Tuning an antibody Fv against a bacterial peptidase A2 domain-containing protein

The target, a bacterial peptidase A2 domain-containing protein: MGHIMSNIAIKGEKGEQTLTEILVDTGATYTVLSPEVVKEVGAMKASFTTDVELGDGRKVKAAVYLASASIDGREGPVIILSFEGAKEVIGVQTLESLGLKLDPTTGKLKATRPKGVAYFYNMSCSISKKL

The starting Fv, numbered sequentially along each chain: VH: EVQLVESGGGLVQPGGSLRLSCAASGYTFSDYDINWVRQAPGKGLEWVGDIDPENGKTNYNQNFKDRFTISRDKSKNTAYLQMNSLRAEDTAVYYCARPDDDETKPYVIAYWGQGTLVTVSS VL: DIQMTQSPSSLSASVGDRVTITCRASESVGTPLYDFLNWFQQKPGKAPKLLIYSVSVLDSGVPSRFSGSGSGTDFTLTISSLQPEDFATYYCHQDYSYPWAFGQGTKVEIK

Predicted starting complex, target first:
Amino acid sequence: MGHIMSNIAIKGEKGEQTLTEILVDTGATYTVLSPEVVKEVGAMKASFTTDVELGDGRKVKAAVYLASASIDGREGPVIILSFEGAKEVIGVQTLESLGLKLDPTTGKLKATRPKGVAYFYNMSCSISKKL
Amino acid sequence: EVQLVESGGGLVQPGGSLRLSCAASGYTFSDYDINWVRQAPGKGLEWVGDIDPENGKTNYNQNFKDRFTISRDKSKNTAYLQMNSLRAEDTAVYYCARPDDDETKPYVIAYWGQGTLVTVSS
Amino acid sequence: DIQMTQSPSSLSASVGDRVTITCRASESVGTPLYDFLNWFQQKPGKAPKLLIYSVSVLDSGVPSRFSGSGSGTDFTLTISSLQPEDFATYYCHQDYSYPWAFGQGTKVEIK
């Protein structure tokens, strides 16, 4: 598992910001962004917080936000955790929302479905478990 | 208002013992670790160890583990540093400190006492 | 144990100068989510004061002329325009792995 970086655009109610060279961390369920980013784009704040383990057993309360994320022309909803001093990472839920996954053989992101399919996938009919 | 007040410093002969106190007030004592940090004259800061006041669990800088013991008395909101077999190089100002109480950031020492001077001299 | 090495050990500077202090850890002081690297200021006869935590986050009330940067094992404290009240000793500190450790300190003196 090598270090992979990606650009990501985050869009909220106040605007959009493109973040460059953000670590893709397949061990992180949710994307983590700084308080400055979530404030500047106007991400929608949830009414609850969650604990985040910092990797050594210590925890910090993190705010939870909703926004839109875009990578390589793929757009979808993102859940963002935010706390002061956070190193920014792209989590697995963001990749899945955008139809992306880490290709372990190249260390790059690759598509798992056509652009835009996730929106139809959630709205319409029974979806085959085959994929 | 969070306050930490060290006491018990003074002059002691080599080989002697001394117990320092760190009296805490302005917060729930058992909620935050107490750290001991020392500073020899003209020298830098050296972490001695810490204690979780809730359960009494300690961690030590290995340089002091055999001679120094950290303890607490929850009923007095006080942590202690027991120093035995003192040497001239233990001459220092001894501080206690505790982490910030802001839940949106990790524990980082932010509240310090004024320090108490220990002089080990014959 | 993680060793924290600061450079320089001391420096002389004038009011208005840019001051840079470096800190090197012998091994990483963080996780993918967080670097446990802090900076303290200490004036003579006073207890240390937290300036910066998590590499770059200013503690409440710390002037914006202070900044921190770095990652992994190499970190920097910068004072963009030195003020008379900034003549002090500065310590980096790791609280990632026991035993926690301070750098040896950097004394900033008036020229």
């Amino acid at each position: 598992m090598g270090h992979i970086m990606s650009n990501i655009a985050i869009k909220g109610e106040k605007g959009e910001q493109t973040l460059t060279e953000i670590l893709v961390d397949t061990g992180a369920t949710y994307t983590v962004l700084s308080p400055e980013v979530v404030k500047e784009v106007g991400a929608m704040k949830a009414s609850f917080t969650t604990d985040v383990e910092l990797g050594d057993g210590r925890k910090v309360k993190a705010a939870v936000y909703l926004a839109s994320a875009s990578i390589d022309g793929r757009e979808g909803p993102v859940i963002i955790l935010s706390f002061e001093g956070a190193k920014e990472v792209i989590g697995v839920q963001t990749l899945e929302s955008l139809g992306l996954k880490l290709d372990p053989t190249t260390g790059k992101l690759k598509a798992t479905r056509p652009k835009g399919v996730a929106y139809f996938y959630n709205m319409s009919c029974s979806i085959s478990k085959k994929l | 208002e969070v306050q930490l007040v060290e006491s018990g410093g003074g002059l002691v002969q080599p080989g002697g013992s001394l117990r320092l106190s760190c009296a805490a007030s302005g917060y729930t004592f058992s909620d935050y670790d107490i750290n001991w940090v020392r500073q020899a004259p003209g020298k830098g800061l050296e972490w001695v160890g810490d204690i979780d006041p809730e359960n009494g669990k300690t961690n030590y800088n290995q340089n002091f583990k055999d001679r120094f013991t950290i303890s607490r008395d929850k009923s007095k909101n006080t942590a202690y540093l027991q120093m035995n077999s003192l040497r001239a190089e233990d001459t220092a100002v001894y501080y206690c400190a505790r982490p910030d109480d802001d839940e949106t950031k990790p524990y980082v020492i932010a509240y310090w006492g004024q320090g108490t001077l220990v002089t080990v001299s014959s | 144990d993680i060793q924290m090495t600061q450079s320089p050990s001391s420096l002389s500077a004038s009011v208005g100068d840019r001051v840079t202090i470096t800190c090197r850890a012998s091994e990483s002081v963080g996780t993918p989510l967080y670097d446990f690297l802090n900076w303290f200021q200490q004036k003579p006869g006073k207890a240390p004061k937290l300036l910066i935590y998590s590499v770059s986050v200013l503690d409440s009330g710390v002037p914006s002329r202070f900044s921190g940067s770095g990652s992994g094992t190499d970190f920097t404290l910068t004072i963009s325009s030195l003020q008379p009240e900034d003549f002090a000793t500065y310590y980096c500190h790791q609280d990632y792995s026991y035993p926690w450790a301070f750098g040896q300190g950097t004394k900033v003196e008036i020229k």

All structures and binding changes here come from computer prediction, not lab measurement.

The first mutant combines heavy-chain T104N/K105S with light-chain L33F/F36V. The heavy-chain pair only grazes the target, whereas L33 rests against target V32 and V89, and F36 against target L54, D56 and R58. Predicted affinity falls sharply, so the starting design remains the template. No reliable complex emerges. Enlarging one hydrophobic contact while shrinking another could spoil the fit, though no single substitution can be blamed.

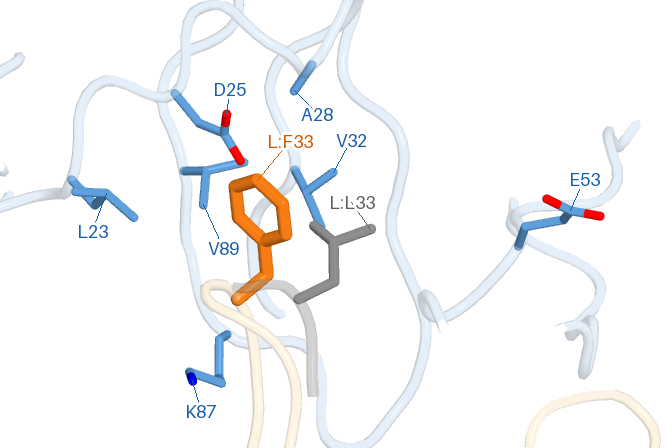
Light-chain L33F on the template's pose, with the old side chain gray, the new one orange and target residues, including V32 and V89, blue. Each close-up shows one of several predicted models, with close polar atoms joined by dashes; only those that persist from model to model count as bonds in the text.

Next is light-chain L33I alone. Besides its hydrophobic contacts, the leucine makes a backbone hydrogen bond with target K87. The calculation favors the mutant, which becomes the template. Isoleucine keeps the same partners, while light-chain T31 loses contact with target G55. A similarly sized aliphatic side chain seems to suit this greasy patch, but the contacts don't explain the gain.

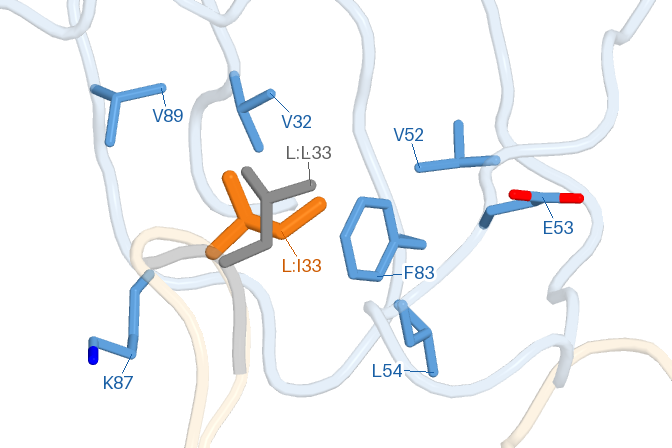
Light-chain L33I with target V32, L54, F83 and V89.

In light-chain P32L/D95E/Y96D, the proline being replaced brushes target L23, D25, K87 and V89. D95 has a salt bridge and a backbone hydrogen bond to target R58, and Y96 skims target D56 and R58. The result is a large predicted loss, and the template stands. The mutant cannot be placed with confidence. Putting an aspartate beside target D56 may cause repulsion, but the other substitutions could matter as much.

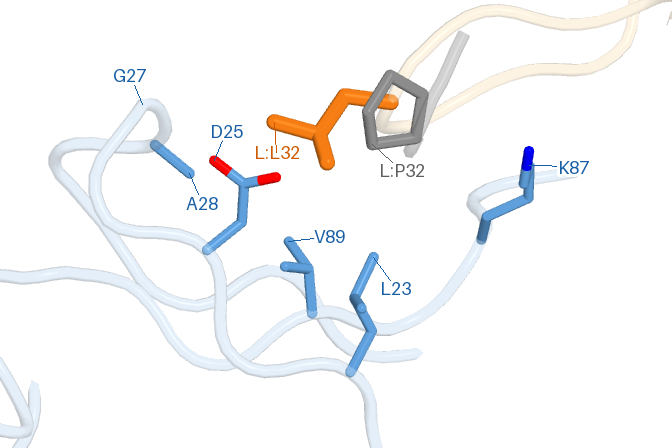
Light-chain P32L near target L23, D25, K87 and V89.

Heavy-chain D102T/Y107W is then paired with light-chain Y96F. D102 has no stable contact, Y107 leans on target R58, and Y96 lightly touches target D56 and R58. Predicted affinity rises, and all three substitutions enter the template. F96 settles against target D56, while neither T102 nor W107 holds a steady contact. Heavy-chain E103 lets go of target K61, and heavy-chain T104 now meets target A62, A63 and F83. The gain might come from this rearrangement of CDR-H3 or from the closer fit of the phenyl ring.

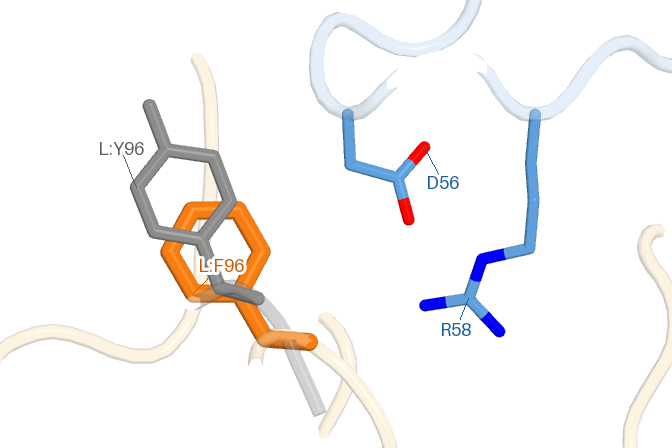
Light-chain Y96F with target D56 and R58.

Another mutant joins heavy-chain T104P to light-chain D35S/F36L/F96Y. T104 has those new contacts plus a backbone hydrogen bond with target E84. D35 forms a salt bridge with target K87, F36 covers target L54 and R58, and F96 touches target D56. This set is strongly disfavored by the calculation and is dropped. Its binding mode is unresolved. Proline has no backbone NH to donate and serine cannot form a salt bridge, so several interactions may fail together.

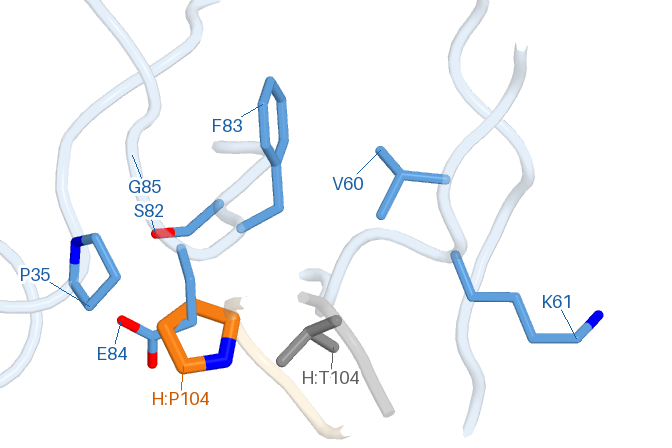
Heavy-chain T104P on the template's pose, near target F83 and E84.

Heavy-chain T104I with light-chain D35G/D95G changes the same threonine, the aspartate paired with target K87, and the residue whose backbone bonds to target R58. A large predicted loss follows, leaving the template unchanged. The Fv docks differently, with I104 grazing target Y30, G95 grazing target F48, and G35 making no lasting contact. Losing the salt bridge and loosening two loops with glycines plausibly undermines the original pose.

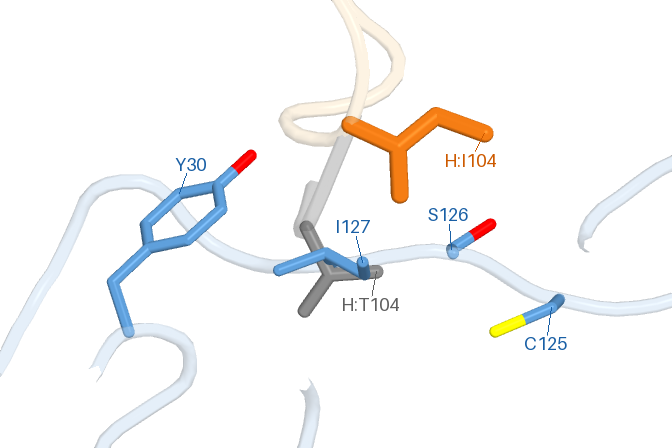
Heavy-chain T104I, with the old binder laid onto the new pose, near target Y30 and I127.

Now take heavy-chain I109L with light-chain P32V/I33L/D95Y. I109 has no steady contact, P32 only brushes the area around target L23, I33 touches target V32, L54, F83 and V89, and D95 bonds to target R58 through its backbone. Here there is a predicted gain, and the mutant takes over as the template. Light-chain V32 sits against target L23, the restored L33 keeps all but the F83 contact, and Y95 retains the backbone bond. L109 stays out of the interface. Heavy-chain E103 regains its backbone bond and salt bridge with target K61, as heavy-chain T104 leaves target A62, A63 and F83. Added hydrophobic contact at target L23 may help, but no substitution is isolated.

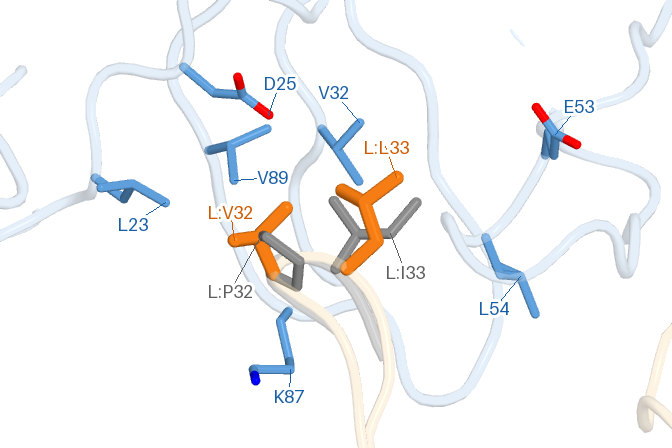
Light-chain P32V/I33L with target L23, V32, L54 and V89.

Light-chain F36H alters only the ring lying across target L54, D56 and R58. Predicted affinity drops steeply, and phenylalanine stays. No dependable pose is found. Histidine is smaller and more polar, so it probably covers the leucine and the arginine's aliphatic stem poorly. That would also fit the earlier mutants carrying valine or leucine here.

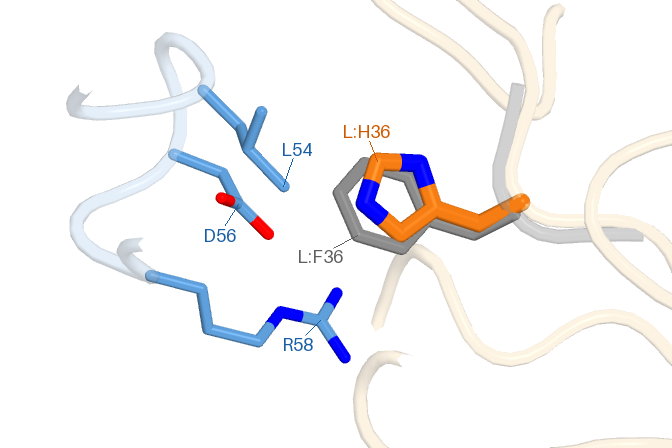
Light-chain F36H on the template's pose, with target L54, D56 and R58.

Light-chain Y98R replaces a CDR-L3 tyrosine that has no consistent target contact. The prediction is essentially unchanged, and the template keeps tyrosine. Arginine finds no partner either, which likely explains why the added charge matters so little.

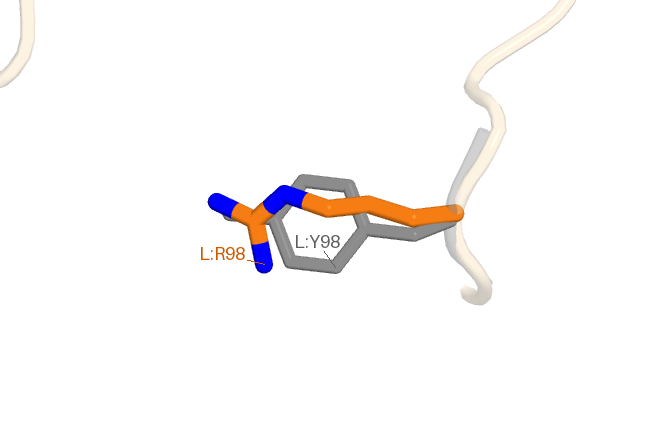
Light-chain Y98R, with no target residue close enough to draw.

With heavy-chain P106Y, the residue exchanged is a CDR-H3 proline nestled against target L54 and V60. The calculation disfavors it, so it is not kept. Tyrosine merely grazes target K59, and heavy-chain E103 loses its backbone bond to target K61. Heavy-chain T104 and W107 pick up target E84 and L54, respectively, but apparently don't compensate. The site seems to suit a compact ring that also constrains the loop.

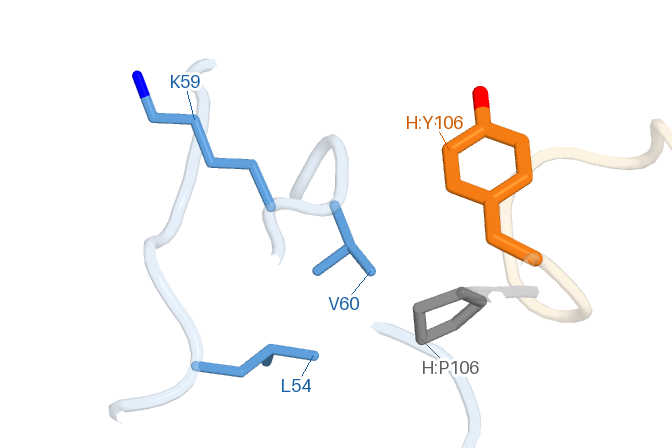
Heavy-chain P106Y near target L54, K59 and V60.

Light-chain F96L swaps the ring that lies against target D56, at a position whose backbone bonds to target R58. This gives a predicted loss, and F96 is retained. Leucine preserves both interactions, although light-chain L33 slips off target L54. A flat ring may support the neighboring loops better, but the local contacts say little about why.

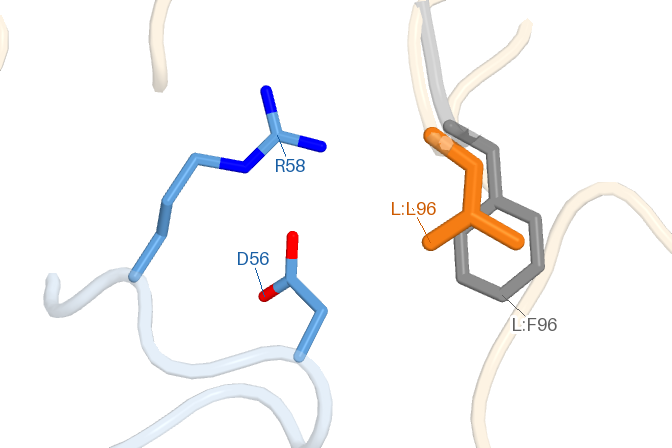
Light-chain F96L with target D56 and R58.

Light-chain L33D changes the leucine seated among target V32, L54 and V89. Predicted affinity falls a long way, and the template is unaltered. The model cannot settle on a complex. Burying a carboxylate among hydrophobic side chains would be costly, which fits the acceptance of both leucine and isoleucine here.

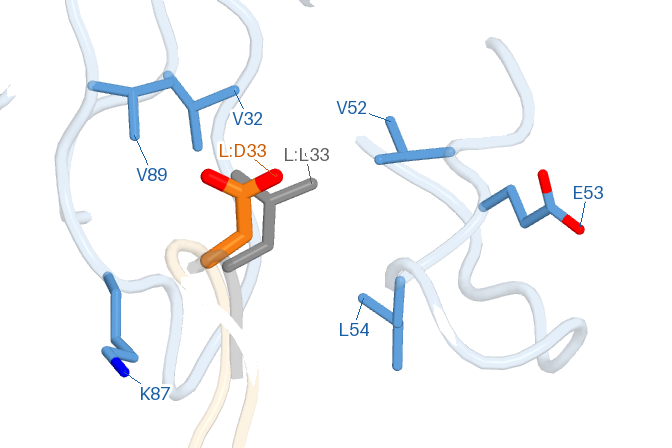
Light-chain L33D on the template's pose, among target V32, L54 and V89.

Heavy-chain P106F revisits the proline touching target L54 and V60. It brings a large predicted loss and is discarded. No trustworthy pose remains to inspect. Since tyrosine also loses, aromatic bulk or the missing proline constraint is a likelier cause than polarity, though why phenylalanine fares worse is unclear.

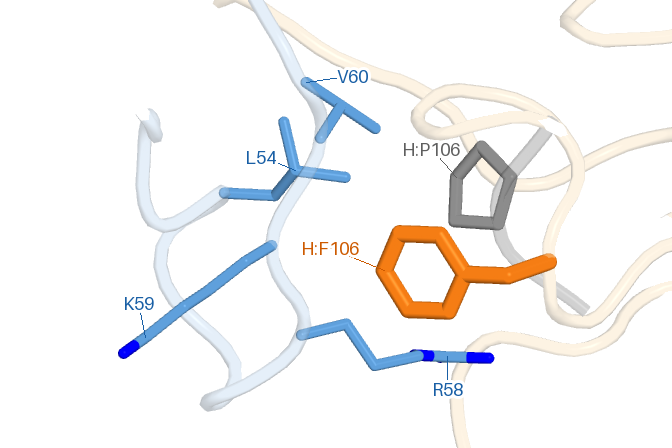
Heavy-chain P106F on the template's pose, near target L54 and V60.

Light-chain T31G/V32L/S54G touches CDR-L1 and CDR-L2. T31 hydrogen-bonds to the backbone of target L54 and, through its own backbone, to target K87. Light-chain V32 contacts target L23, and S54 bonds to the backbone of target G85. The calculation heavily disfavors the combination, and the template holds. The pose is again uncertain. The glycines remove hydroxyls that can anchor the target's backbone, and leucine may be too large at 32, where it also appeared in an earlier losing mutant.

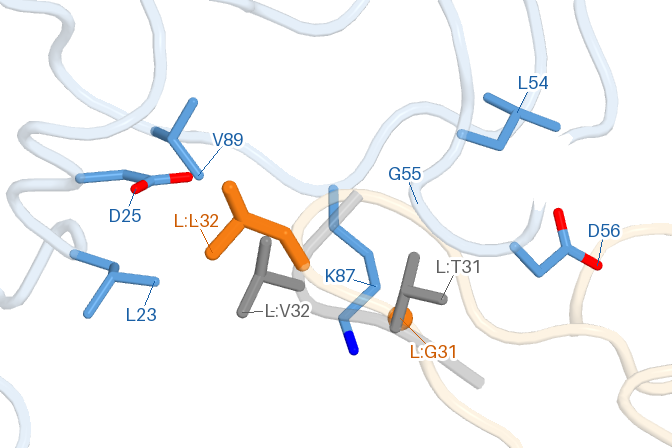
Light-chain T31G/V32L on the template's pose, near target L23, L54 and K87.

The best design is therefore the template carrying heavy-chain D102T/Y107W/I109L and light-chain P32V/D95Y/Y96F, with light-chain 33 back at leucine. Its predicted binding is far better than the start's, although the modelled interface is only moderately confident.

Its sequence: VH: EVQLVESGGGLVQPGGSLRLSCAASGYTFSDYDINWVRQAPGKGLEWVGDIDPENGKTNYNQNFKDRFTISRDKSKNTAYLQMNSLRAEDTAVYYCARPDDTETKPWVLAYWGQGTLVTVSS VL: DIQMTQSPSSLSASVGDRVTITCRASESVGTVLYDFLNWFQQKPGKAPKLLIYSVSVLDSGVPSRFSGSGSGTDFTLTISSLQPEDFATYYCHQYFSYPWAFGQGTKVEIK

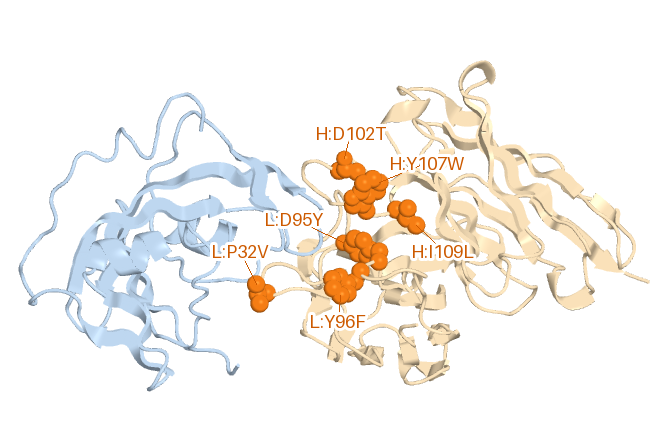
The final complex, with the target pale blue, the binder pale orange and side chains that differ from the start as orange spheres.

For this target, the predictions favor an interface built largely on CDR-L1. Light-chain 33 needs leucine or isoleucine against target V32, L54 and V89, and light-chain 36 prefers phenylalanine across target L54, D56 and R58. Phenylalanine also suits light-chain 96 beside target D56, and heavy-chain 106 does best as proline against target L54 and V60.

With less direct evidence, the models support valine at light-chain 32, an aromatic at light-chain 34 against target L54 and F83, and the hydroxyls of light-chain T31 and S54 bonding to the target's backbone. They also retain acidic partners for the target's lysines, light-chain D35 for K87 and heavy-chain E103 for K61. The calculations argue against a charge at light-chain 33, a smaller or more polar residue at light-chain 36, aromatics at heavy-chain 106, and stripping several polar anchors at once.